# Tuning a minibinder against an actinomycete winged helix protein

The target is a winged helix DNA-binding domain-containing protein from Actinomycetes; the sequence used may be one domain of it.

Target sequence: MSVTEPTADALPQLEQLLLDPTRLTIVSLVSATNWCEFAFVRANAQLSDSALSKQLTTLGGAGLVEIRKGYVGRRPRTWVRATPAGRERLRTHLAGLQQIADRAQQAAAGLPDDDTDPGTGTSAS

Starting binder, 65 residues: SEAREVRQFHILLARVILNPEDPSRRALRRARAAYERLREIARRNPKYRFPEDARRRLERLFARL

Predicted structure:
Amino acid sequence: MSVTEPTADALPQLEQLLLDPTRLTIVSLVSATNWCEFAFVRANAQLSDSALSKQLTTLGGAGLVEIRKGYVGRRPRTWVRATPAGRERLRTHLAGLQQIADRAQQAAAGLPDDDTDPGTGTSAS
Amino acid sequence: SEAREVRQFHILLARVILNPEDPSRRALRRARAAYERLREIARRNPKYRFPEDARRRLERLFARL
Repeated sequence: MSVTEPTADALPQLEQLLLDPTRLTIVSLVSATNWCEFAFVRANAQLSDSALSKQLTTLGGAGLVEIRKGYVGRRPRTWVRATPAGRERLRTHLAGLQQIADRAQQAAAGLPDDDTDPGTGTSAS
Repeated sequence: SEAREVRQFHILLARVILNPEDPSRRALRRARAAYERLREIARRNPKYRFPEDARRRLERLFARL
């Protein structure tokens, strides 16, 4: 039986591309549905057409999303979905963020109340 | 901001959608609250309308509460 200090916890592995809040939002959005229209993603991520296209190219190249282009009538349309790997990588990423948040809360709750020396008895207001 | 709230709501929803078998009741309640706020925002701003298949998935999950 290994009896170790809690400091043996490893940091969770996070997806570097998903540290960007915009990319995190995009993959979260498209993970909720099957094929998602470009216009829906653009509106909910608050991006221009060109900015979203660039983000989707980056996410597609990383294997997190799949992009499908076609037509509705004579209008070009773009659809996006999370790949199966993208959904799993997002799930793991979100779990890792929760672990970091949990550790930060534990650290704050467990902060020792240092001896209050007279010069540093600071109560921030 | 409304845009920042919408982003946060989608992230909260993804947490329960991706792990429907594992969500705690607390996680489901938080996701339901976020979903209801997103729906209210979408009533005022139709550009945020939630896709029907995603809505059905979420409501199935929330039925566990």

The site is mostly helical. It covers the target's L24 to A32, F40 to N44 and R87 to Q98, along with loop residues T33, N34 and Q46. In the starting design, the binder's first helix lies across this surface, the loop leading into its third helix meets target F40, A43 and N44, and the third helix rests by target A32 and T33.

All structures and outcomes here are computed, and none has been tested experimentally. Each mutant is compared with the parent sequence, meaning the best design up to that point.

## 1. V6L and I11S

Changing V6 to leucine and I11 to serine ranks far worse. In the parent sequence, these first-helix residues pack against target N44 and L24, respectively. The mutant has no reliably predicted pose. Serine gives up a hydrophobic partner for the target's leucine, a plausible cost, though V6L may also contribute.

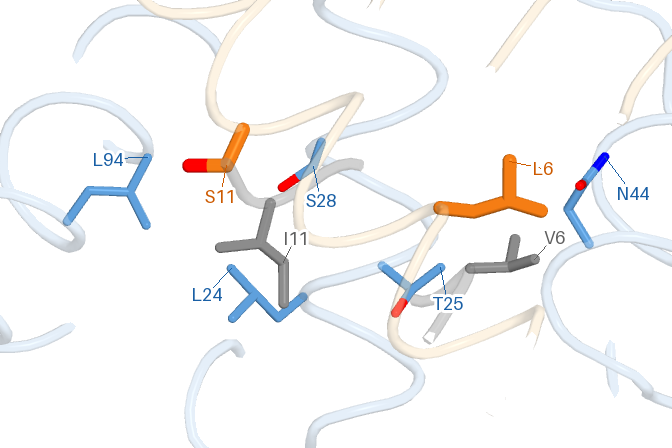
I11S and V6L near target L24, S28 and N44, with old side chains in gray, new ones in orange and target residues in blue. Dashes in these pictures mark polar contacts in a single prediction; only those that persist from model to model count as bonds in the text.

## 2. A14I and D53E

A14I with D53E is computed to be strongly unfavorable. Binder A14 sits against target S28, while D53, in the third helix, touches target T33 and hydrogen bonds to the backbone of target N34. The mutant cannot be placed with confidence. Isoleucine may be too bulky for the alanine's space, or the longer glutamate may misplace the hydrogen bond.

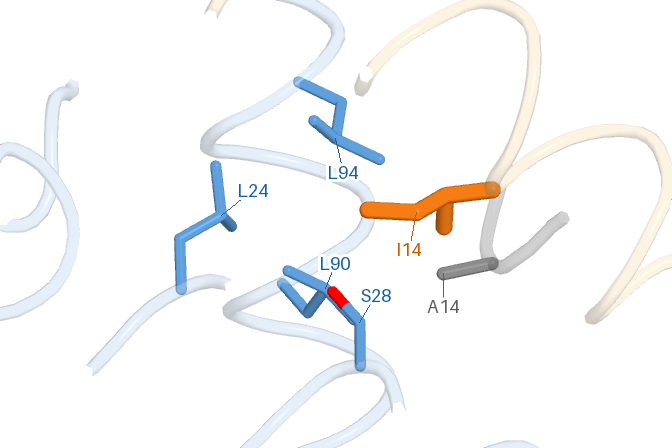
A14I beside target L24, S28, L90 and L94.

## 3. L18Y, R49K and F50W

Together, L18Y, R49K and F50W are predicted to be very harmful. Binder L18, in the first helix, nestles against target R87, L90 and R91, whereas loop residues R49 and F50 only graze target F40. No dependable complex emerges. Crowding by either larger aromatic side chain is a possible cause.

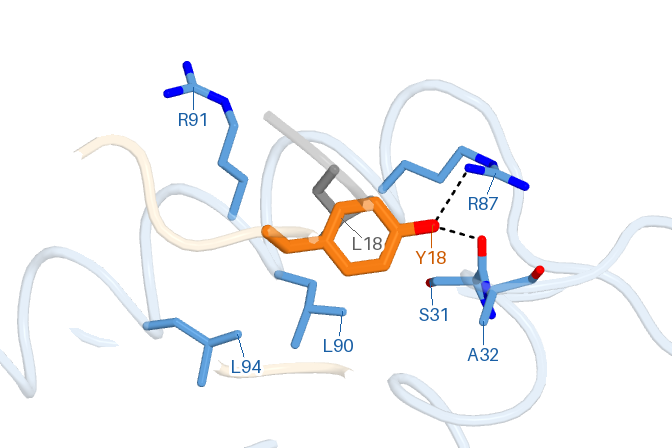
L18Y among target R87, L90, R91 and L94.

## 4. R7Q, K47T and R57T

The mutant carrying R7Q, K47T and R57T ranks worse. Binder Q7 still rests on target T25 and binder T47 on target A43, but hydrogen bonds to target N44 and the backbone of target A45 disappear. Binder T57 loses the arginine's bond to the backbone of target A32. These losses seem to outweigh both the removal of a positive charge near target R87 and some new packing on target S31 and R91.

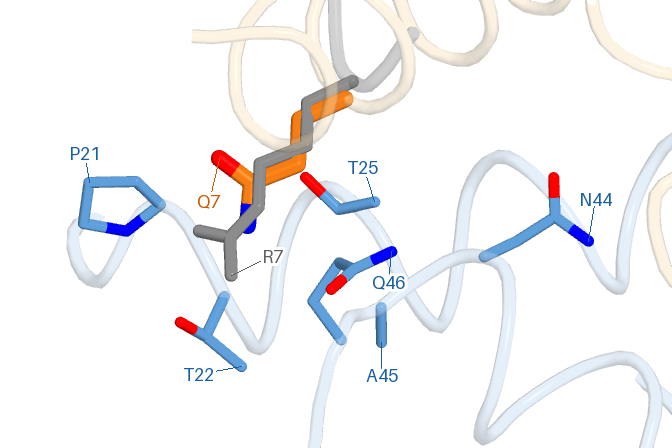
R7Q with target T25, N44, A45 and Q46.

## 5. H10Q, L18D and R49V

H10Q, L18D and R49V rank far worse as a set. Binder H10, in the first helix, lies against target L29 and hydrogen bonds to target N44. The mutant's placement is uncertain, so its contacts cannot be read. Aspartate at 18 might seem suited to the nearby target arginines, but it would also put a charge against target L90. Losing the histidine ring could matter as well.

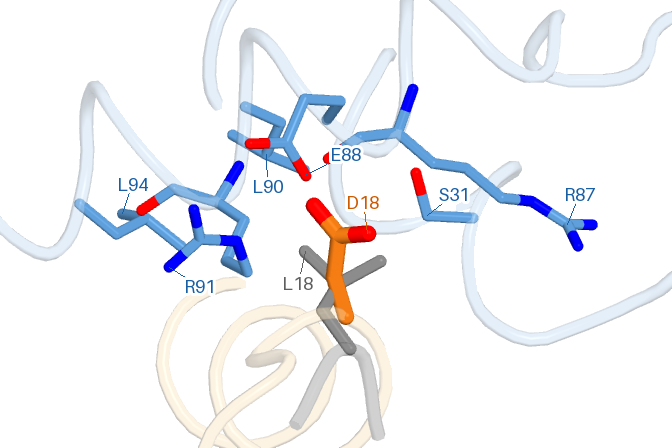
L18D, overlaid on the parent's pose, near target R87, L90 and R91.

## 6. R15Y and R49A

R15Y with R49A is computed to be favorable. Binder R15, in the first helix, packs on target L94 and hydrogen bonds to its backbone. Tyrosine gives up that bond but spans both target L94 and Q98, and binder N19 gains a bond to the backbone of target R91. Position 49 stays at the fringe, so the broad ring is the likelier source of the gain, although it is not tested alone. Both changes enter the parent sequence.

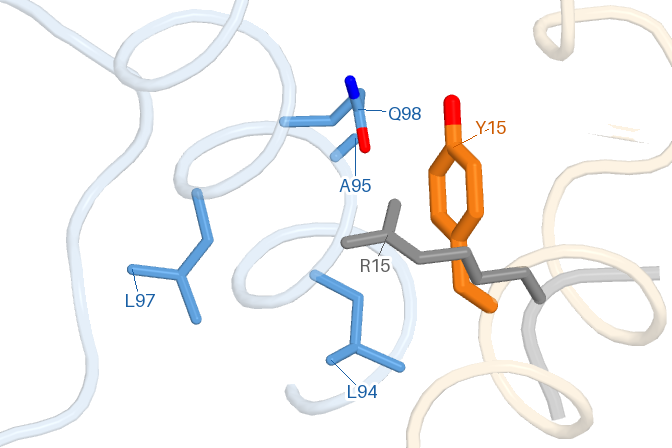
R15Y against target L94, A95, L97 and Q98.

## 7. Y48K and R57K

The pair Y48K and R57K ranks better. In the binder's loop, Y48 touches target N44 and hydrogen bonds to target Q46. Lysine instead lies along target A43 and N44, bonding to N44 through its own backbone. Binder K57 loses the bond to target A32, while binder F50 and A54 settle onto target F40 and T33. The flexible lysine may let the loop seat more comfortably, but the two effects cannot be separated. Both changes are kept.

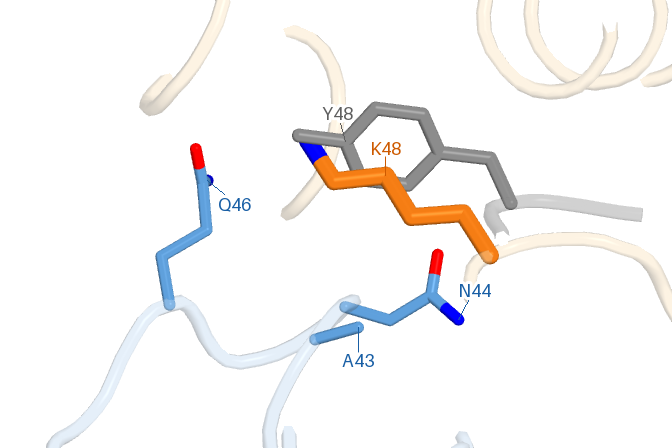
Y48K next to target A43, N44 and Q46.

## 8. L18F, K47Q and F50W

Combining L18F, K47Q and F50W is predicted to be strongly harmful. Binder F18 keeps target L90 and R91 but trades target R87 for S31. Binder W50 adds target A32 to its contact with F40, and Q47 remains peripheral. These contacts do not explain so large a drop, though aromatic enlargement at 18 and 50 also features in mutant 3.

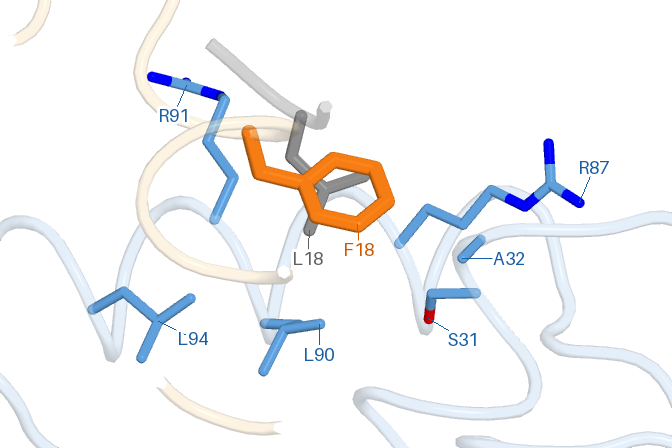
L18F among target S31, R87, L90 and R91.

## 9. F50T and P51A

F50T plus P51A ranks far worse. Both binder loop residues pack on target F40 in the parent sequence, and the mutant has no trustworthy pose. Smaller side chains probably leave the target's ring poorly covered, and removing proline may also loosen the loop.

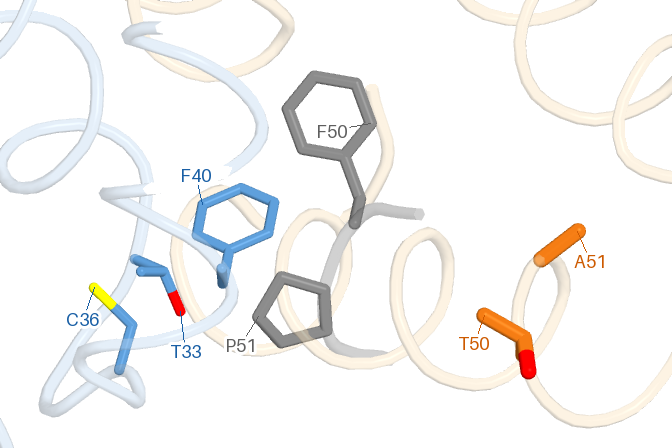
P51A and F50T, overlaid on the parent's pose, by target T33, C36 and F40.

## 10. V6H, K48N and A54S

The changes V6H, K48N and A54S are computed to be highly unfavorable. The original binder residues all supply aliphatic surface: V6 to target N44, K48 to target A43 and N44, and A54 to target T33. The mutant finds no well-defined position. Even these polar target residues may be better served by nonpolar packing than by extra polar groups.

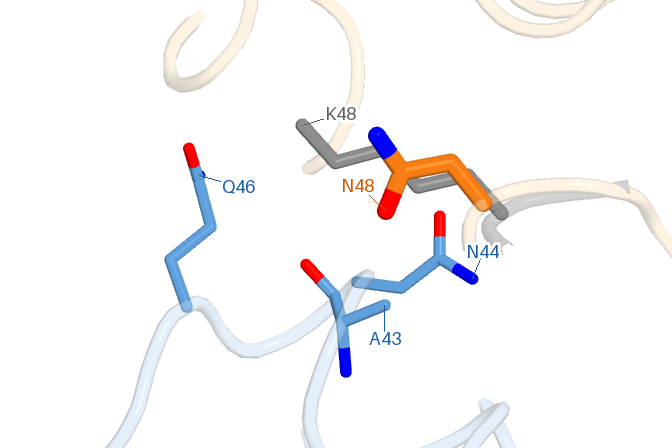
K48N, overlaid on the parent's pose, near target A43, N44 and Q46.

## 11. Y15L and K57R

With Y15L and K57R, the design ranks worse. Binder L15 retains target L94 but no longer reaches Q98. Binder R57 hydrogen bonds to the backbone of target S31, yet brings its positive charge close to target R87. Reduced coverage and charge repulsion are both reasonable explanations.

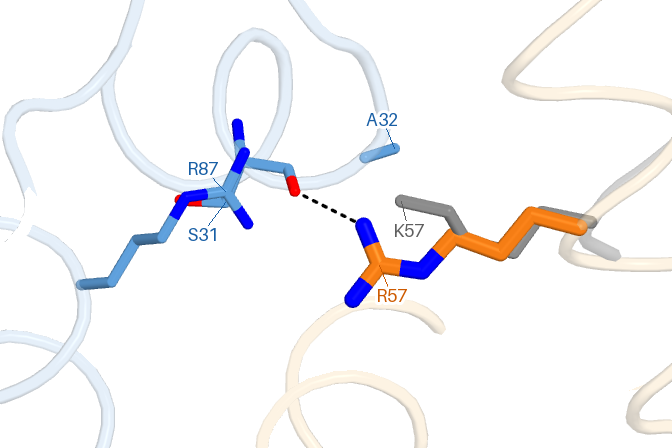
K57R beside target S31, A32 and R87.

## 12. V6I and N19L

V6I with N19L is predicted to be very harmful. Binder V6 meets target N44, and N19, just past the first helix, meets target R91. No convincing pose is found for the mutant. Isoleucine is a modest enlargement, whereas leucine removes an amide able to hydrogen bond with the target's arginine, making N19L the more suspect change.

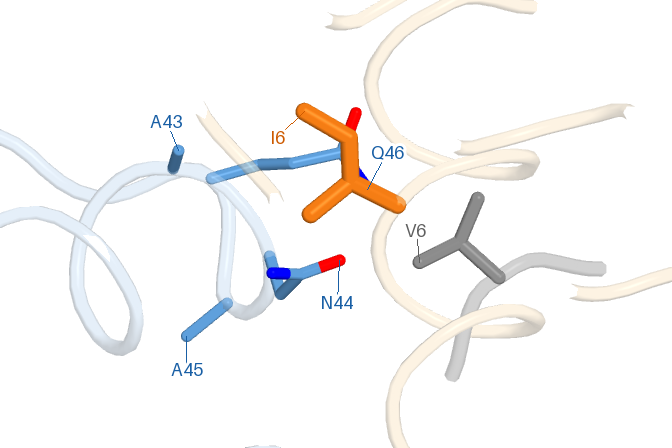
V6I, overlaid on the parent's pose, near target A43, N44 and Q46.

## 13. I11V and A14N

Introducing I11V and A14N ranks far worse. Binder V11 still touches target L24, and N14 adds a hydrogen bond to the backbone of target S28. Elsewhere, binder N19 gains a bond to target R91, but contacts with target F40, Q46 and R87 are lost. As with A14I, a larger residue at 14 may disturb how the helix sits, which new hydrogen bonds would not necessarily repay.

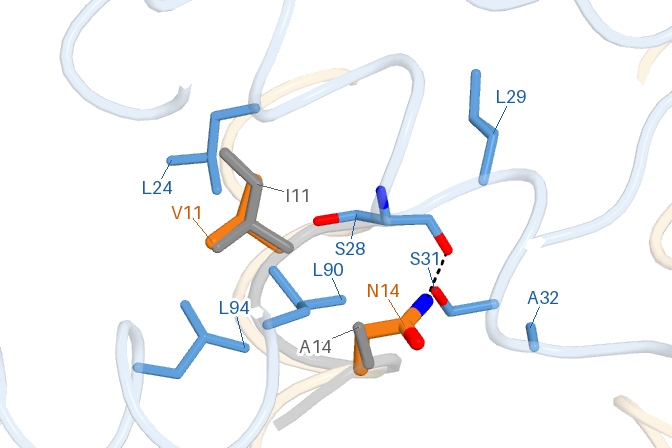
A14N and I11V with target L24, S28 and L29.

## 14. V6I, K48Y and A54F

V6I, K48Y and A54F together are computed to be unfavorable. Binder I6 keeps the contact with target N44. Binder Y48 still covers target A43 and N44 but lacks the backbone hydrogen bond, and F54 moves from target T33 to A32. The result fits a preference for lysine at 48, although phenylalanine at 54 could also be too large.

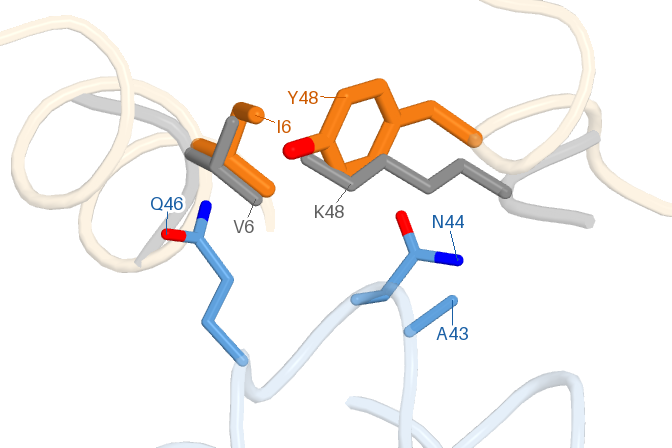
K48Y and V6I around target A43, N44 and Q46.

## 15. V6I, K47E and A54V

The combination of V6I, K47E and A54V is predicted to be helpful. Binder K47 only brushes the target, whereas E47 forms a salt bridge with target R42 and packs on A43. Binder V54 covers target A32 as well as T33, and I6 shifts from target N44 to Q46. Binder N19 gains hydrogen bonds to target R91, while F50 loses its packing on target F40.

Complementary charge and a snugger fit at 54 are both plausible contributors. Since V6I is tolerated here, its partners probably account for the losses in mutants 12 and 14. All three changes join the parent sequence.

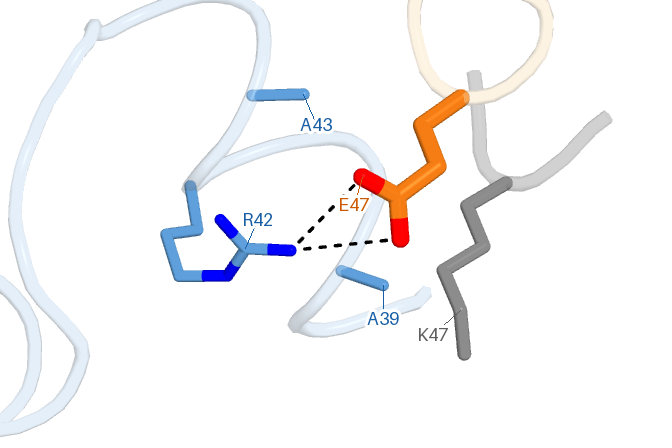
K47E with target A39, R42 and A43.

## 16. I6Q and I11F

I6Q with I11F ranks far worse. The two binder isoleucines pack against target Q46 and L24, respectively, and replacing them leaves no reliable pose. Phenylalanine preserves hydrophobicity at 11 but may not fit, while glutamine makes position 6 polar.

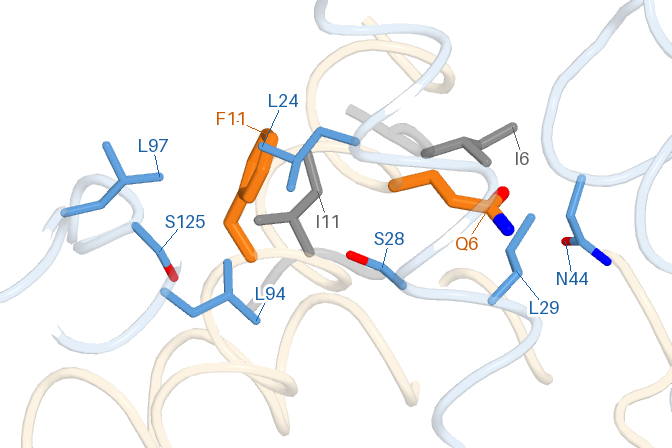
I11F and I6Q, overlaid on the parent's pose, near target L24, S28 and N44.

## 17. Y15R, R30G and K48A

Y15R, R30G and K48A are computed to be markedly unfavorable. Binder R15 regains its bond to the backbone of target L94 but gives up Q98, and binder N19 loses its bonds to target R91. Binder A48 keeps the backbone bond to target N44 without the lysine's packing, suggesting that the side chain matters too. Binder position 30 makes no lasting target contact, but glycine could destabilize the second helix.

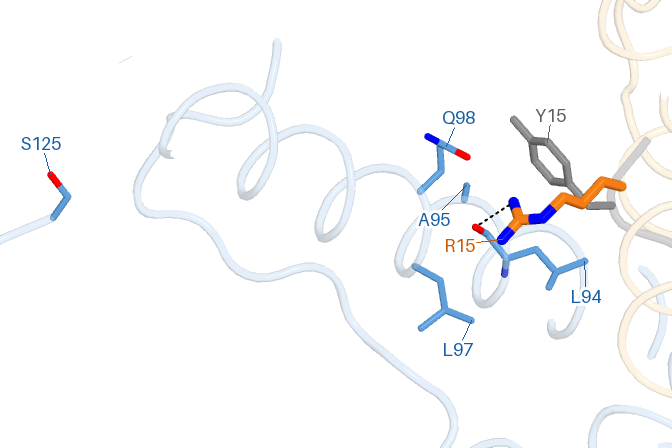
Y15R against target L94, A95, L97 and Q98.

## 18. H10F and I11V

The mutant with H10F and I11V ranks worse. Binder F10 packs on target S28, L29 and N44 but cannot make the histidine's hydrogen bond to N44, while V11 stays on target L24. The binder shifts, picking up target P21 and S31 and losing contacts with target Q46 and Q98. The missing bond may have helped align the helix, though the shorter valine could share the blame.

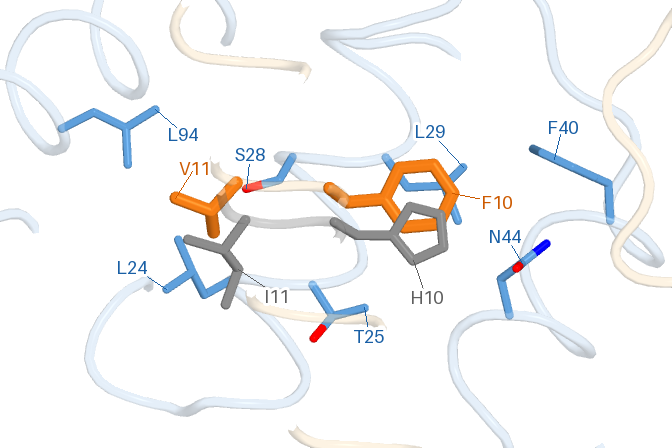
H10F and I11V with target L24, S28, L29 and N44.

## What the predictions favor

The best design is mutant 15, which ranks far better than the start and has a confidently predicted interface. It carries V6I, R15Y, K47E, Y48K, R49A, A54V and R57K.

Final sequence: SEAREIRQFHILLAYVILNPEDPSRRALRRARAAYERLREIARRNPEKAFPEDVRRKLERLFARL

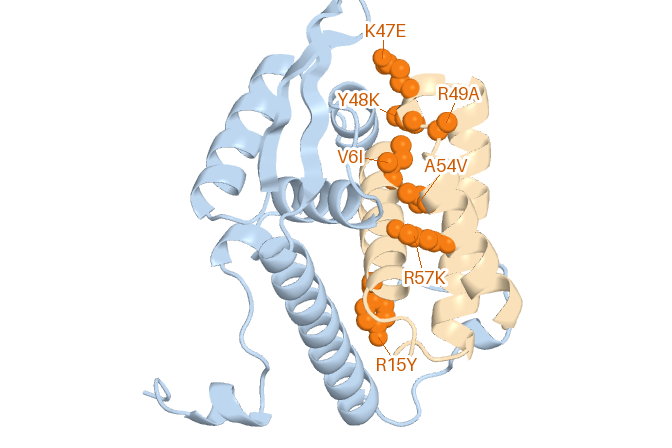
The final complex, with the target in pale blue, the binder in pale orange and side chains that differ from the start as orange spheres.

Because every mutant combines changes, preferences at single positions are inferences. Along the binder's first helix, the predictions favor a branched aliphatic residue at 6, histidine at 10 to bond with target N44, isoleucine at 11 against target L24, and a small alanine at 14 over target S28. Further along, they favor tyrosine at 15 across target L94 and Q98, leucine at 18 against target L90 and R91, and asparagine at 19 to bond with target R91.

In the binder's loop and third helix, they favor glutamate at 47 opposite target R42, lysine at 48 along target A43 and N44, the original F50 and P51 near target F40, and valine at 54 over target A32 and T33. Lysine at 57 is retained and bonds to the backbone of target A32 in the final model, despite lying near target R87.

The predictions argue against enlarging binder position 14, putting aromatic or acidic residues at 18, resizing 11 or 50, and making 6 or 54 polar. An added hydrogen bond or a bigger hydrophobic group appears to be a poor trade when it disturbs the existing fit.